Client: What is the target, and where does the binder sit?

Consultant: It is an acyl-CoA thioesterase from Streptomyces. The site spans a helix, an exposed β-strand edge and nearby loops. All structures and binding effects here are computed estimates that no experiment has tested.

Client: Here is the target: MAGGPAAPRPHPERLHRAHYSYWAPLRSRIGDVDSNQHVNFIALATWYDEAVAAFTLDSIGTTAGSPVPDLPPRSYRIRYLGEVTYPGDYEVALTVRSVDTGSVHYELGVFRGNTCLGVADAIGPRGEPSAGR

And the starting 63-residue minibinder: MRRRPEEVEMEAVPEDDPDYDSLLRRLGRRLDPRTRGRLFRVRARFGDGGEYEFYILLDYLRR

The two are predicted to dock like this:
């Protein structure tokens, strides 16, 4: 992406709840806010990282299928679309976009109701099934 | 001015990176045993075209 200040717009499908298969509730906290009562962008990045961690734990501990132990994502690309404020109840949504040799591509979104306030793409290592759970 | 960036790219700095300890020292940070810390190199881009690179520690309580 040479020189342009604008990131490409997310595909419209990324802005809808139906795109995602996993959901984690989150509540904004006063420690997350800046002086304008907005959740700061570093705190929002933490929400995405926590959502991937929650997804992998639920896949290992609560899913009847094969557990997939996972290393945390090595990279994120985050797009900020709307204001996230305090107080507020939000959801972080996740779906696995693709699995390649050695890596997993996660698509994520932050929602309040039907409004998407941000999206992220995360790339992480592909876990190996554990021998015993 | 505490505006929202348009986009953030983050790459994890692994604990075995030869610069890991020096980066933590530059941040004035030590790992708190009560937290889970993940060090990232960040590039943030704002709507006015401003770009900033820096390091952050995503640091949240284990409890």
């Amino acid at each position: 992406m040479a020189g342009g200040p604008a990131a490409p717009r997310p595909h419209p499908e990324r802005l809808h709840r139906a795109h995602y298969s996993y959901w984690a509730p989150l509540r904004s906290r006063i420690g997350d806010v800046d002086s304008n009562q907005h959740v700061n962008f570093i705190a929002l990045a933490t929400w995405y990282d926590e959502a991937v961690a929650a997804f992998t734990l639920d896949s290992i501990g609560t899913t009847a299928g094969s557990p997939v132990p996972d290393l945390p994502p090595r990279s994120y690309r985050i797009r900020y679309l709307g204001e996230v404020t305090y107080p507020g109840d939000y959801e972080v949504a996740l779906t696995v976009r693709s699995v390649d040799t050695g890596s997993v591509h996660y698509e994520l979104g932050v929602f309040r109701g039907n409004t998407c306030l941000g999206v992220a793409d995360a790339i992480g290592p592909r876990g190996e099934p554990s021998a015993g759970r | 001015m505490r505006r929202r960036p348009e986009e953030v790219e983050m790459e994890a700095v692994p604990e075995d990176d030869p610069d890991y300890d020096s980066l933590l020292r530059r941040l004035g940070r030590r790992l708190d045993p009560r937290t889970r810390g993940r060090l990232f190199r960040v590039r943030a881009r704002f709507g006015d075209g401003g770009e900033y690179e820096f390091y952050i520690l995503l640091d949240y309580l284990r409890r």

How do they meet?

Consultant: The binder's first strand pairs with target strand R74–Y80 through backbone hydrogen bonds. Its second and third strands cover the target helix around F41–E50.

Client: The mutations are all in the binder, beginning with M10→L, E11→F and I56→A.

Consultant: This design is predicted to stabilize the complex and becomes the incumbent. L10 keeps methionine's contacts with target A45 and Y76 and adds I78, while F11 only grazes the target strand. The smaller A56 still meets target I42, now joined by binder V42. The helix may fit more closely, but no mutation can be credited alone.

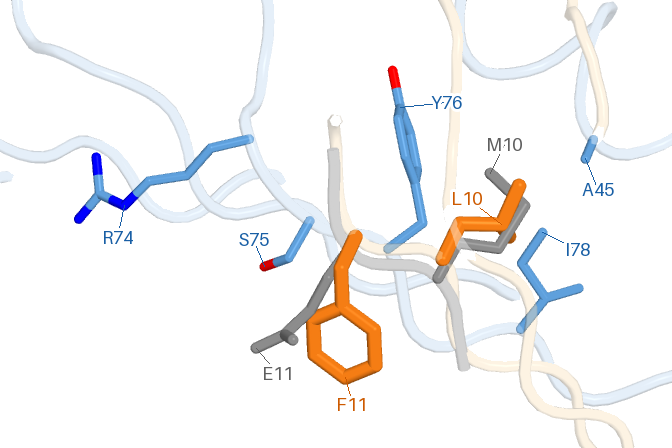
M10→L and E11→F near target A45, R74, S75, Y76 and I78, with old side chains gray, new ones orange and target residues blue. In every panel, a dashed line is a polar contact in that particular model; the description keeps to bonds found in a majority of the models.

Client: On that incumbent, what about L10→Y, F54→Y and A56→S?

Consultant: A predicted loss. Y10 keeps leucine's partners, but Y54 and S56 withdraw from target F41 and I42. Hydroxyl groups may suit this nonpolar patch poorly.

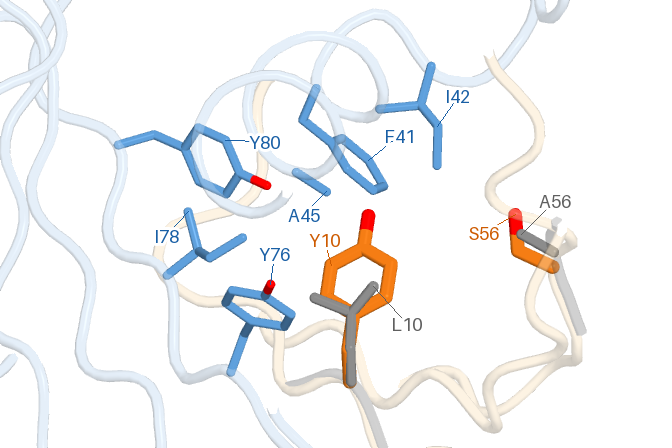
L10→Y and A56→S near target F41, I42, A45, Y76, I78 and Y80.

Client: R4→H, R36→A and A56→K?

Consultant: Far inferior by the score. H4 gives up arginine's contacts with target Y80 and G82, and A36 loses a faint one with P72. K56 still reaches target I42, but a charge beside that hydrocarbon is plausibly costly.

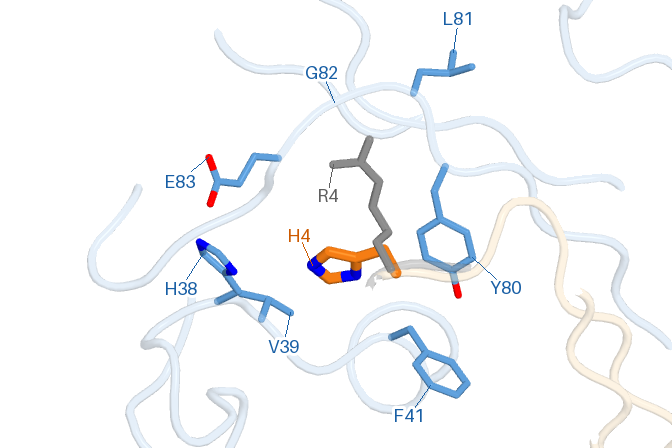
R4→H near target F41, Y80 and G82.

Client: How do P5→Q, L10→H and F11→Y fare?

Consultant: They are predicted to destabilize the complex strongly. The binder moves, Q5 loses target Y80, and the more polar H10 loses A45 and I78. Y11 settles against target S75, apparently too little compensation.

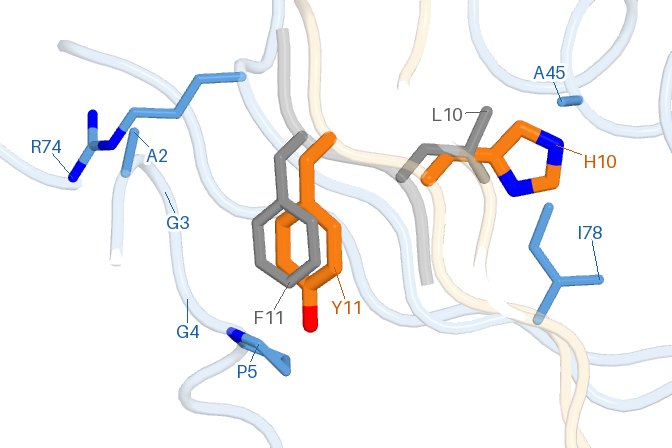
L10→H and F11→Y near target A45, R74 and I78.

Client: And V8→A, A12→E and R62→K?

Consultant: Superior by the score, so all three enter the incumbent. A8 loses target F41 but keeps its backbone bond to I78. E12 stays paired with target R74, whose charge it may complement, although no salt bridge appears. K62 stays clear of the target. Binder L58 gains target D49 and binder R63 gains L57, while binder L10 loses A45 and I78, so the contacts offer no single explanation.

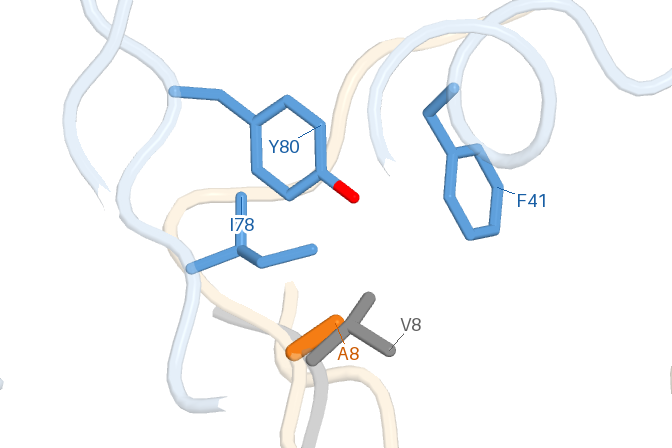
V8→A beside target F41, I78 and Y80.

Client: From there, R2→F, E6→D and E12→R?

Consultant: The design is inferior by the score. F2 reaches target F41, and D6 keeps the backbone bond to Y80. In a shifted arrangement, R12 forms a salt bridge with target D49 and engages P72 and P73, while binder R38 loses contacts with those same residues. The arginines seem to compete for one spot.

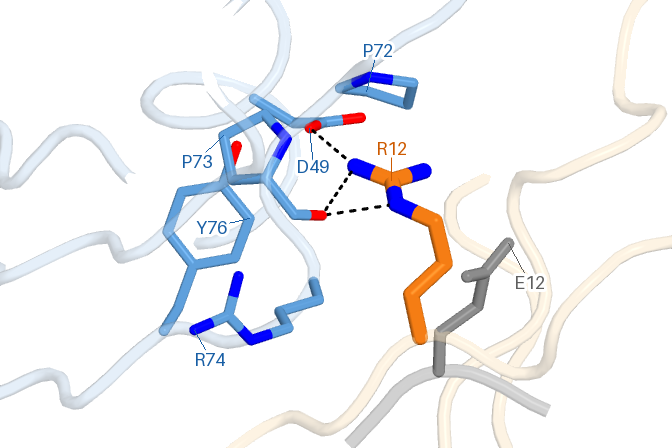
E12→R among target D49, P72, P73, R74 and Y76.

Client: What happens with E12→V, R29→M and E51→D?

Consultant: A large predicted loss. V12 still pairs with target R74 but is uncharged, and M29 cannot keep arginine's salt bridge to target D34. Position 51 is off the interface either way. Poorer charge matching may contribute, as may binder R63 leaving the target helix.

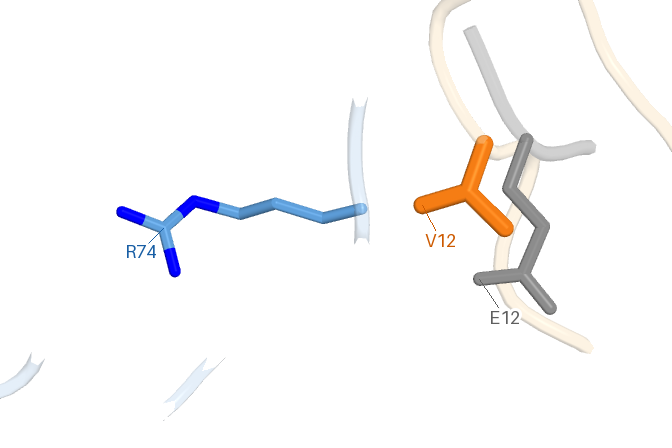
E12→V beside target R74.

Client: F11→Y, L58→I and Y60→H?

Consultant: The complex is predicted to be much less stable. Y11 meets target S75 as phenylalanine does. However, I58 keeps only target T46, losing A45 and D49, and H60 leaves the helix, abandoning tyrosine's hydrogen bond to D49. Uncovering the helix is the likely cost.

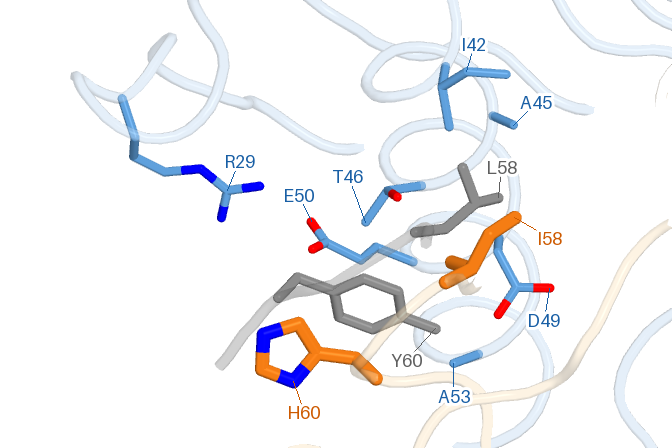
L58→I and Y60→H near target A45, T46, D49 and E50.

Client: Consider F11→I, R38→N and R63→I.

Consultant: These are far inferior by the score. Short, neutral N38 loses the salt bridge to target D49 and the hydrogen bond to the P73 backbone. I11 only skims the target strand, and I63 leaves the helix. The binder repositions, and its Y60 also stops bonding to target D49.

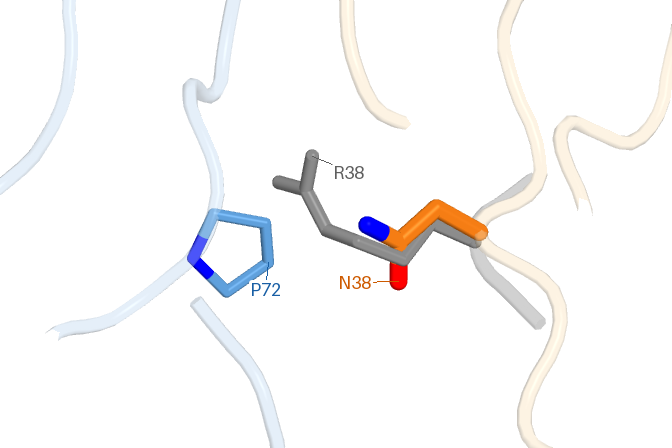
R38→N near target P72, with the old binder laid onto the new pose.

Client: R2→S, F11→E and E51→V?

Consultant: Essentially level by the score, and the incumbent stays. S2 touches target H38, E11 slips off S75, and V51 remains away from the target. The ring at binder position 11 appears dispensable in this combination.

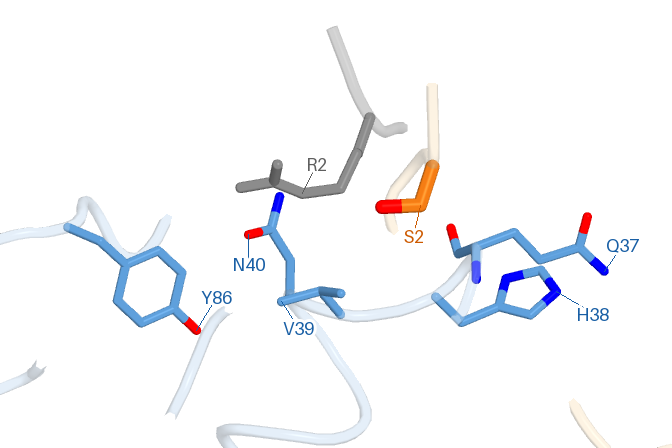
R2→S near target Q37, H38, V39, N40 and Y86.

Client: What of E9→P, F54→L and L61→N?

Consultant: The prediction is a large loss. L54 keeps target F41 but loses I42, N61 loses a marginal contact with E50, and the binder shifts. P9 rests against target R77, but proline lacks a backbone NH and may distort the pairing strand.

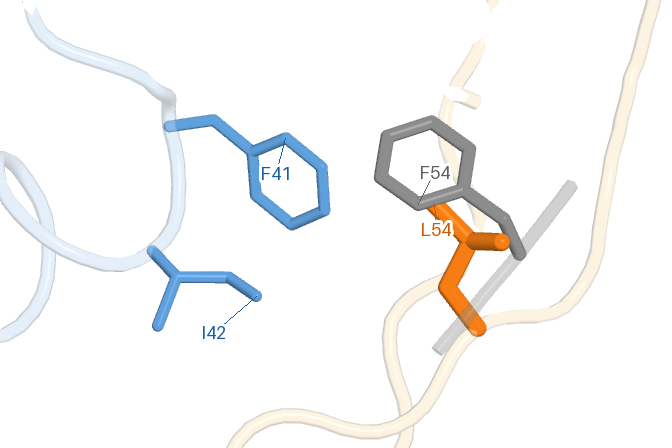
F54→L beside target F41 and I42.

Client: R45→E, D59→Y and L61→V?

Consultant: They are predicted to destabilize the complex. E45 loses arginine's contact with target A7, Y59 only brushes T46, and V61 no longer grazes E50. These small, peripheral changes do not clearly explain the result.

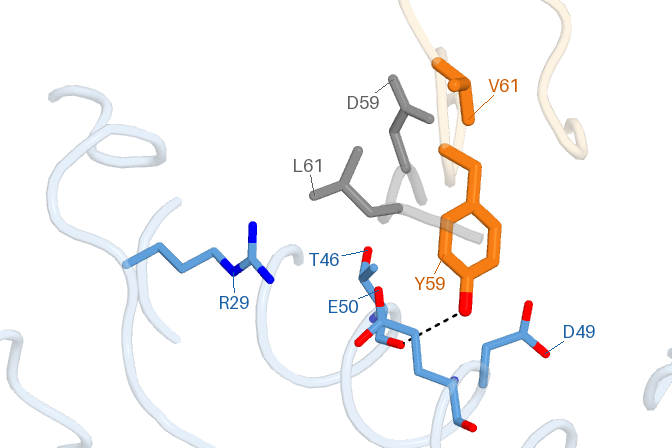
D59→Y and L61→V near target R29, T46, D49 and E50.

Client: How about E7→N, E9→R and R29→P?

Consultant: A large predicted loss, with no reliable placement of the binder, so its new contacts are unknown. The mutations remove the charges that bridge to target R77 and D34, and put an arginine where E9 lies near target R77. Repulsion there is plausible.

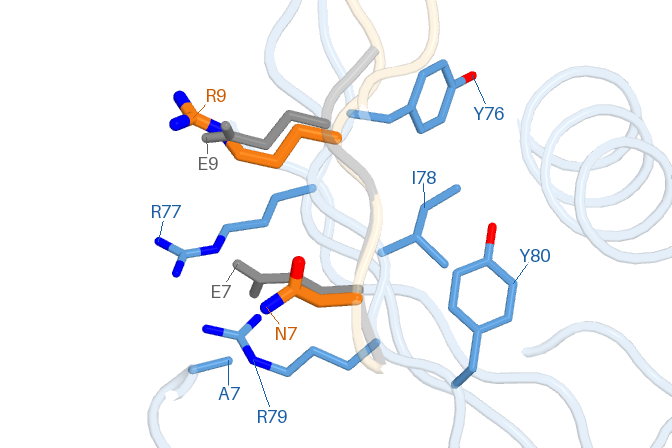
E7→N and E9→R near target Y76–Y80, with the variant laid onto the earlier design's pose.

Client: E6→Q, A8→R and E12→D?

Consultant: Greatly inferior by the score. R8 reaches target F41 and hydrogen-bonds to Y80, and D12 stays paired with R74. But the binder moves, Q6 loses its backbone bond to target Y80, and binder P5 leaves both aromatic rings. Arginine's bulk may pry this end of the strand away.

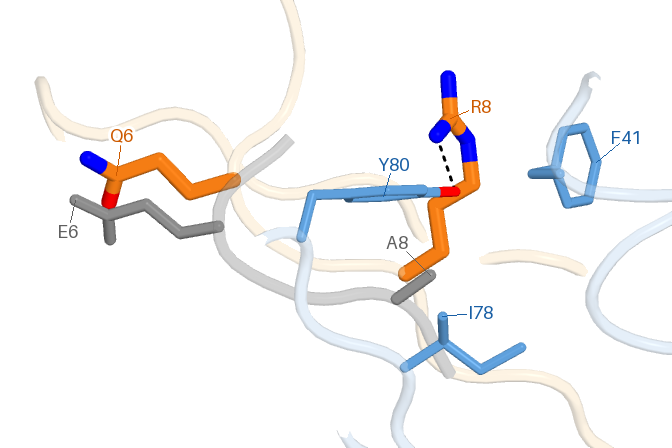
A8→R and E6→Q beside target F41, I78 and Y80.

Client: And E6→D, L10→I and R36→F?

Consultant: Strong destabilization is predicted. D6 and I10 keep their backbone bonds, but F36 loses target P72, and the displaced binder's F40 loses target Y76. Isoleucine, branching close to the backbone, may fit here less well than leucine.

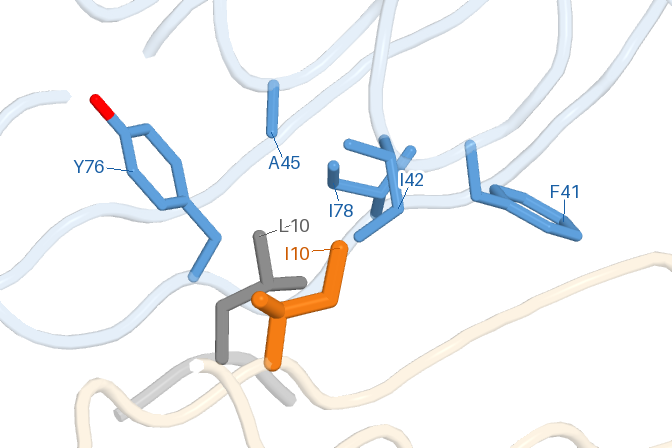
L10→I near target F41, I42, A45, Y76 and I78.

Client: P5→I, E51→L and F54→E?

Consultant: No appreciable change is predicted, so the incumbent stands. I5 covers target F41 and Y80 as proline does, and L51 just skims target M1. E54 leaves target F41 and I42, while binder V42 gains F41, perhaps compensating. Binder R4 also loses its contacts, so neither its contacts nor those of F54 seem essential.

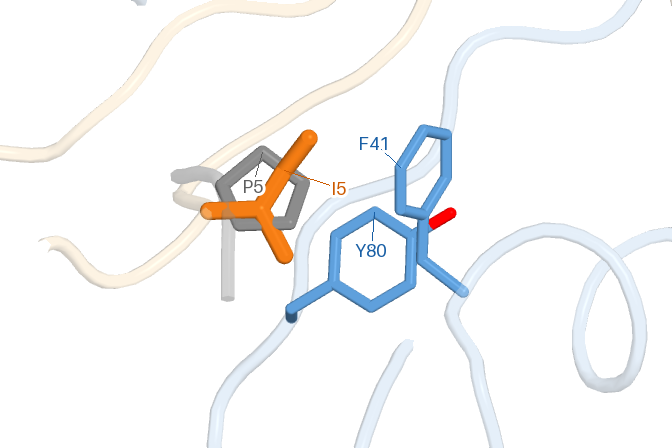
P5→I beside target F41 and Y80.

Client: What do P5→K, R38→Y and Y60→L do?

Consultant: They bring a large predicted loss. In an altered pose, K5 gains a salt bridge to target D34. Y38 keeps only target P72, and L60 touches D49 but cannot hydrogen-bond to it. The new bridge apparently cannot replace those polar partners of target D49.

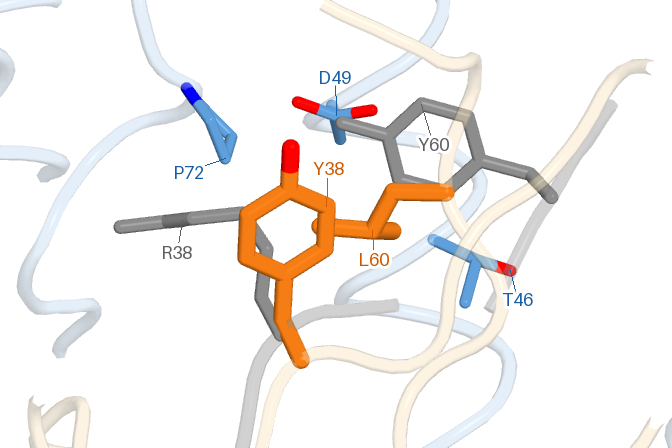
Y60→L and R38→Y near target T46, D49 and P72, with the old binder laid onto the new pose.

Client: L10→I, R38→A and L58→M?

Consultant: This design is far inferior by the score. I10 stays paired with target Y76, but A38 reaches nothing and M58 loses target D49. As the binder shifts, its Y60 loses the hydrogen bond to that aspartate too, again suggesting that this cluster anchors the complex.

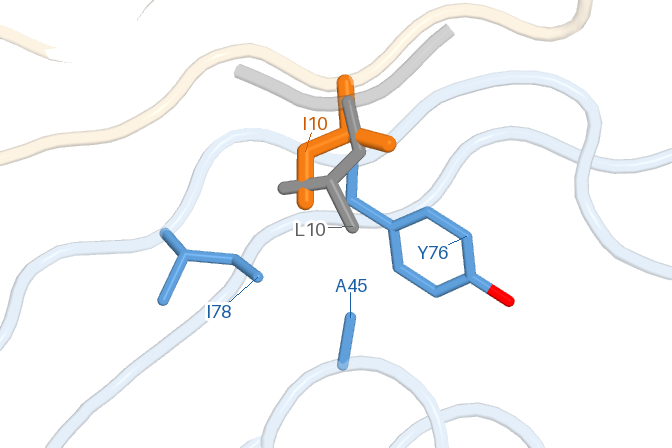
L10→I near target A45, Y76 and I78.

Client: Which design is best overall?

Consultant: The incumbent carrying V8→A, M10→L, E11→F, A12→E, I56→A and R62→K. It is far superior to the start by the score, with a confidently predicted interface.

Its sequence: MRRRPEEAELFEVPEDDPDYDSLLRRLGRRLDPRTRGRLFRVRARFGDGGEYEFYALLDYLKR

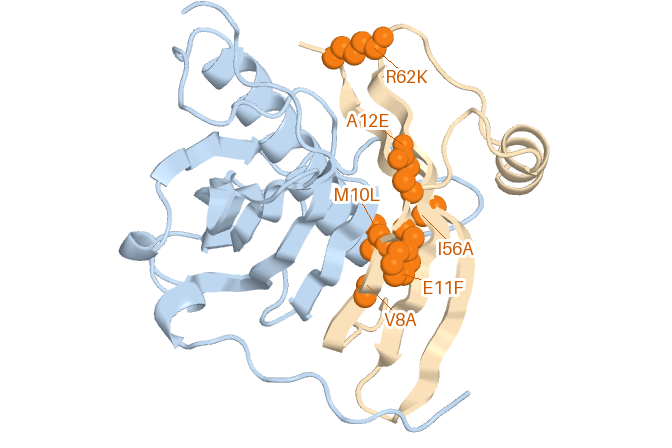
The final complex, with the target pale blue, the binder pale orange and side chains that differ from the start as orange spheres.

Client: So what does this target want from a binder?

Consultant: The predictions favor a strand whose positions 6, 8, 10 and 12 pair with the backbone of target Y80, I78, Y76 and R74. They favor alanine at 8, leucine at 10, and glutamates at 7 and 12 beside the target's arginines. Over the helix, they favor a small nonpolar residue at 56 against target I42, with binder L58, Y60 and R38 surrounding target D49. Binder R29 supplies a salt bridge to target D34, and position 5 suits a nonpolar side chain, while 11, 51 and 54 look more tolerant.

They disfavor replacing binder R38 or Y60, adding a competing arginine at 12, placing bulky charges at 8 or 56, and putting proline in the pairing strand. Since the mutations come in groups, each preference remains an inference.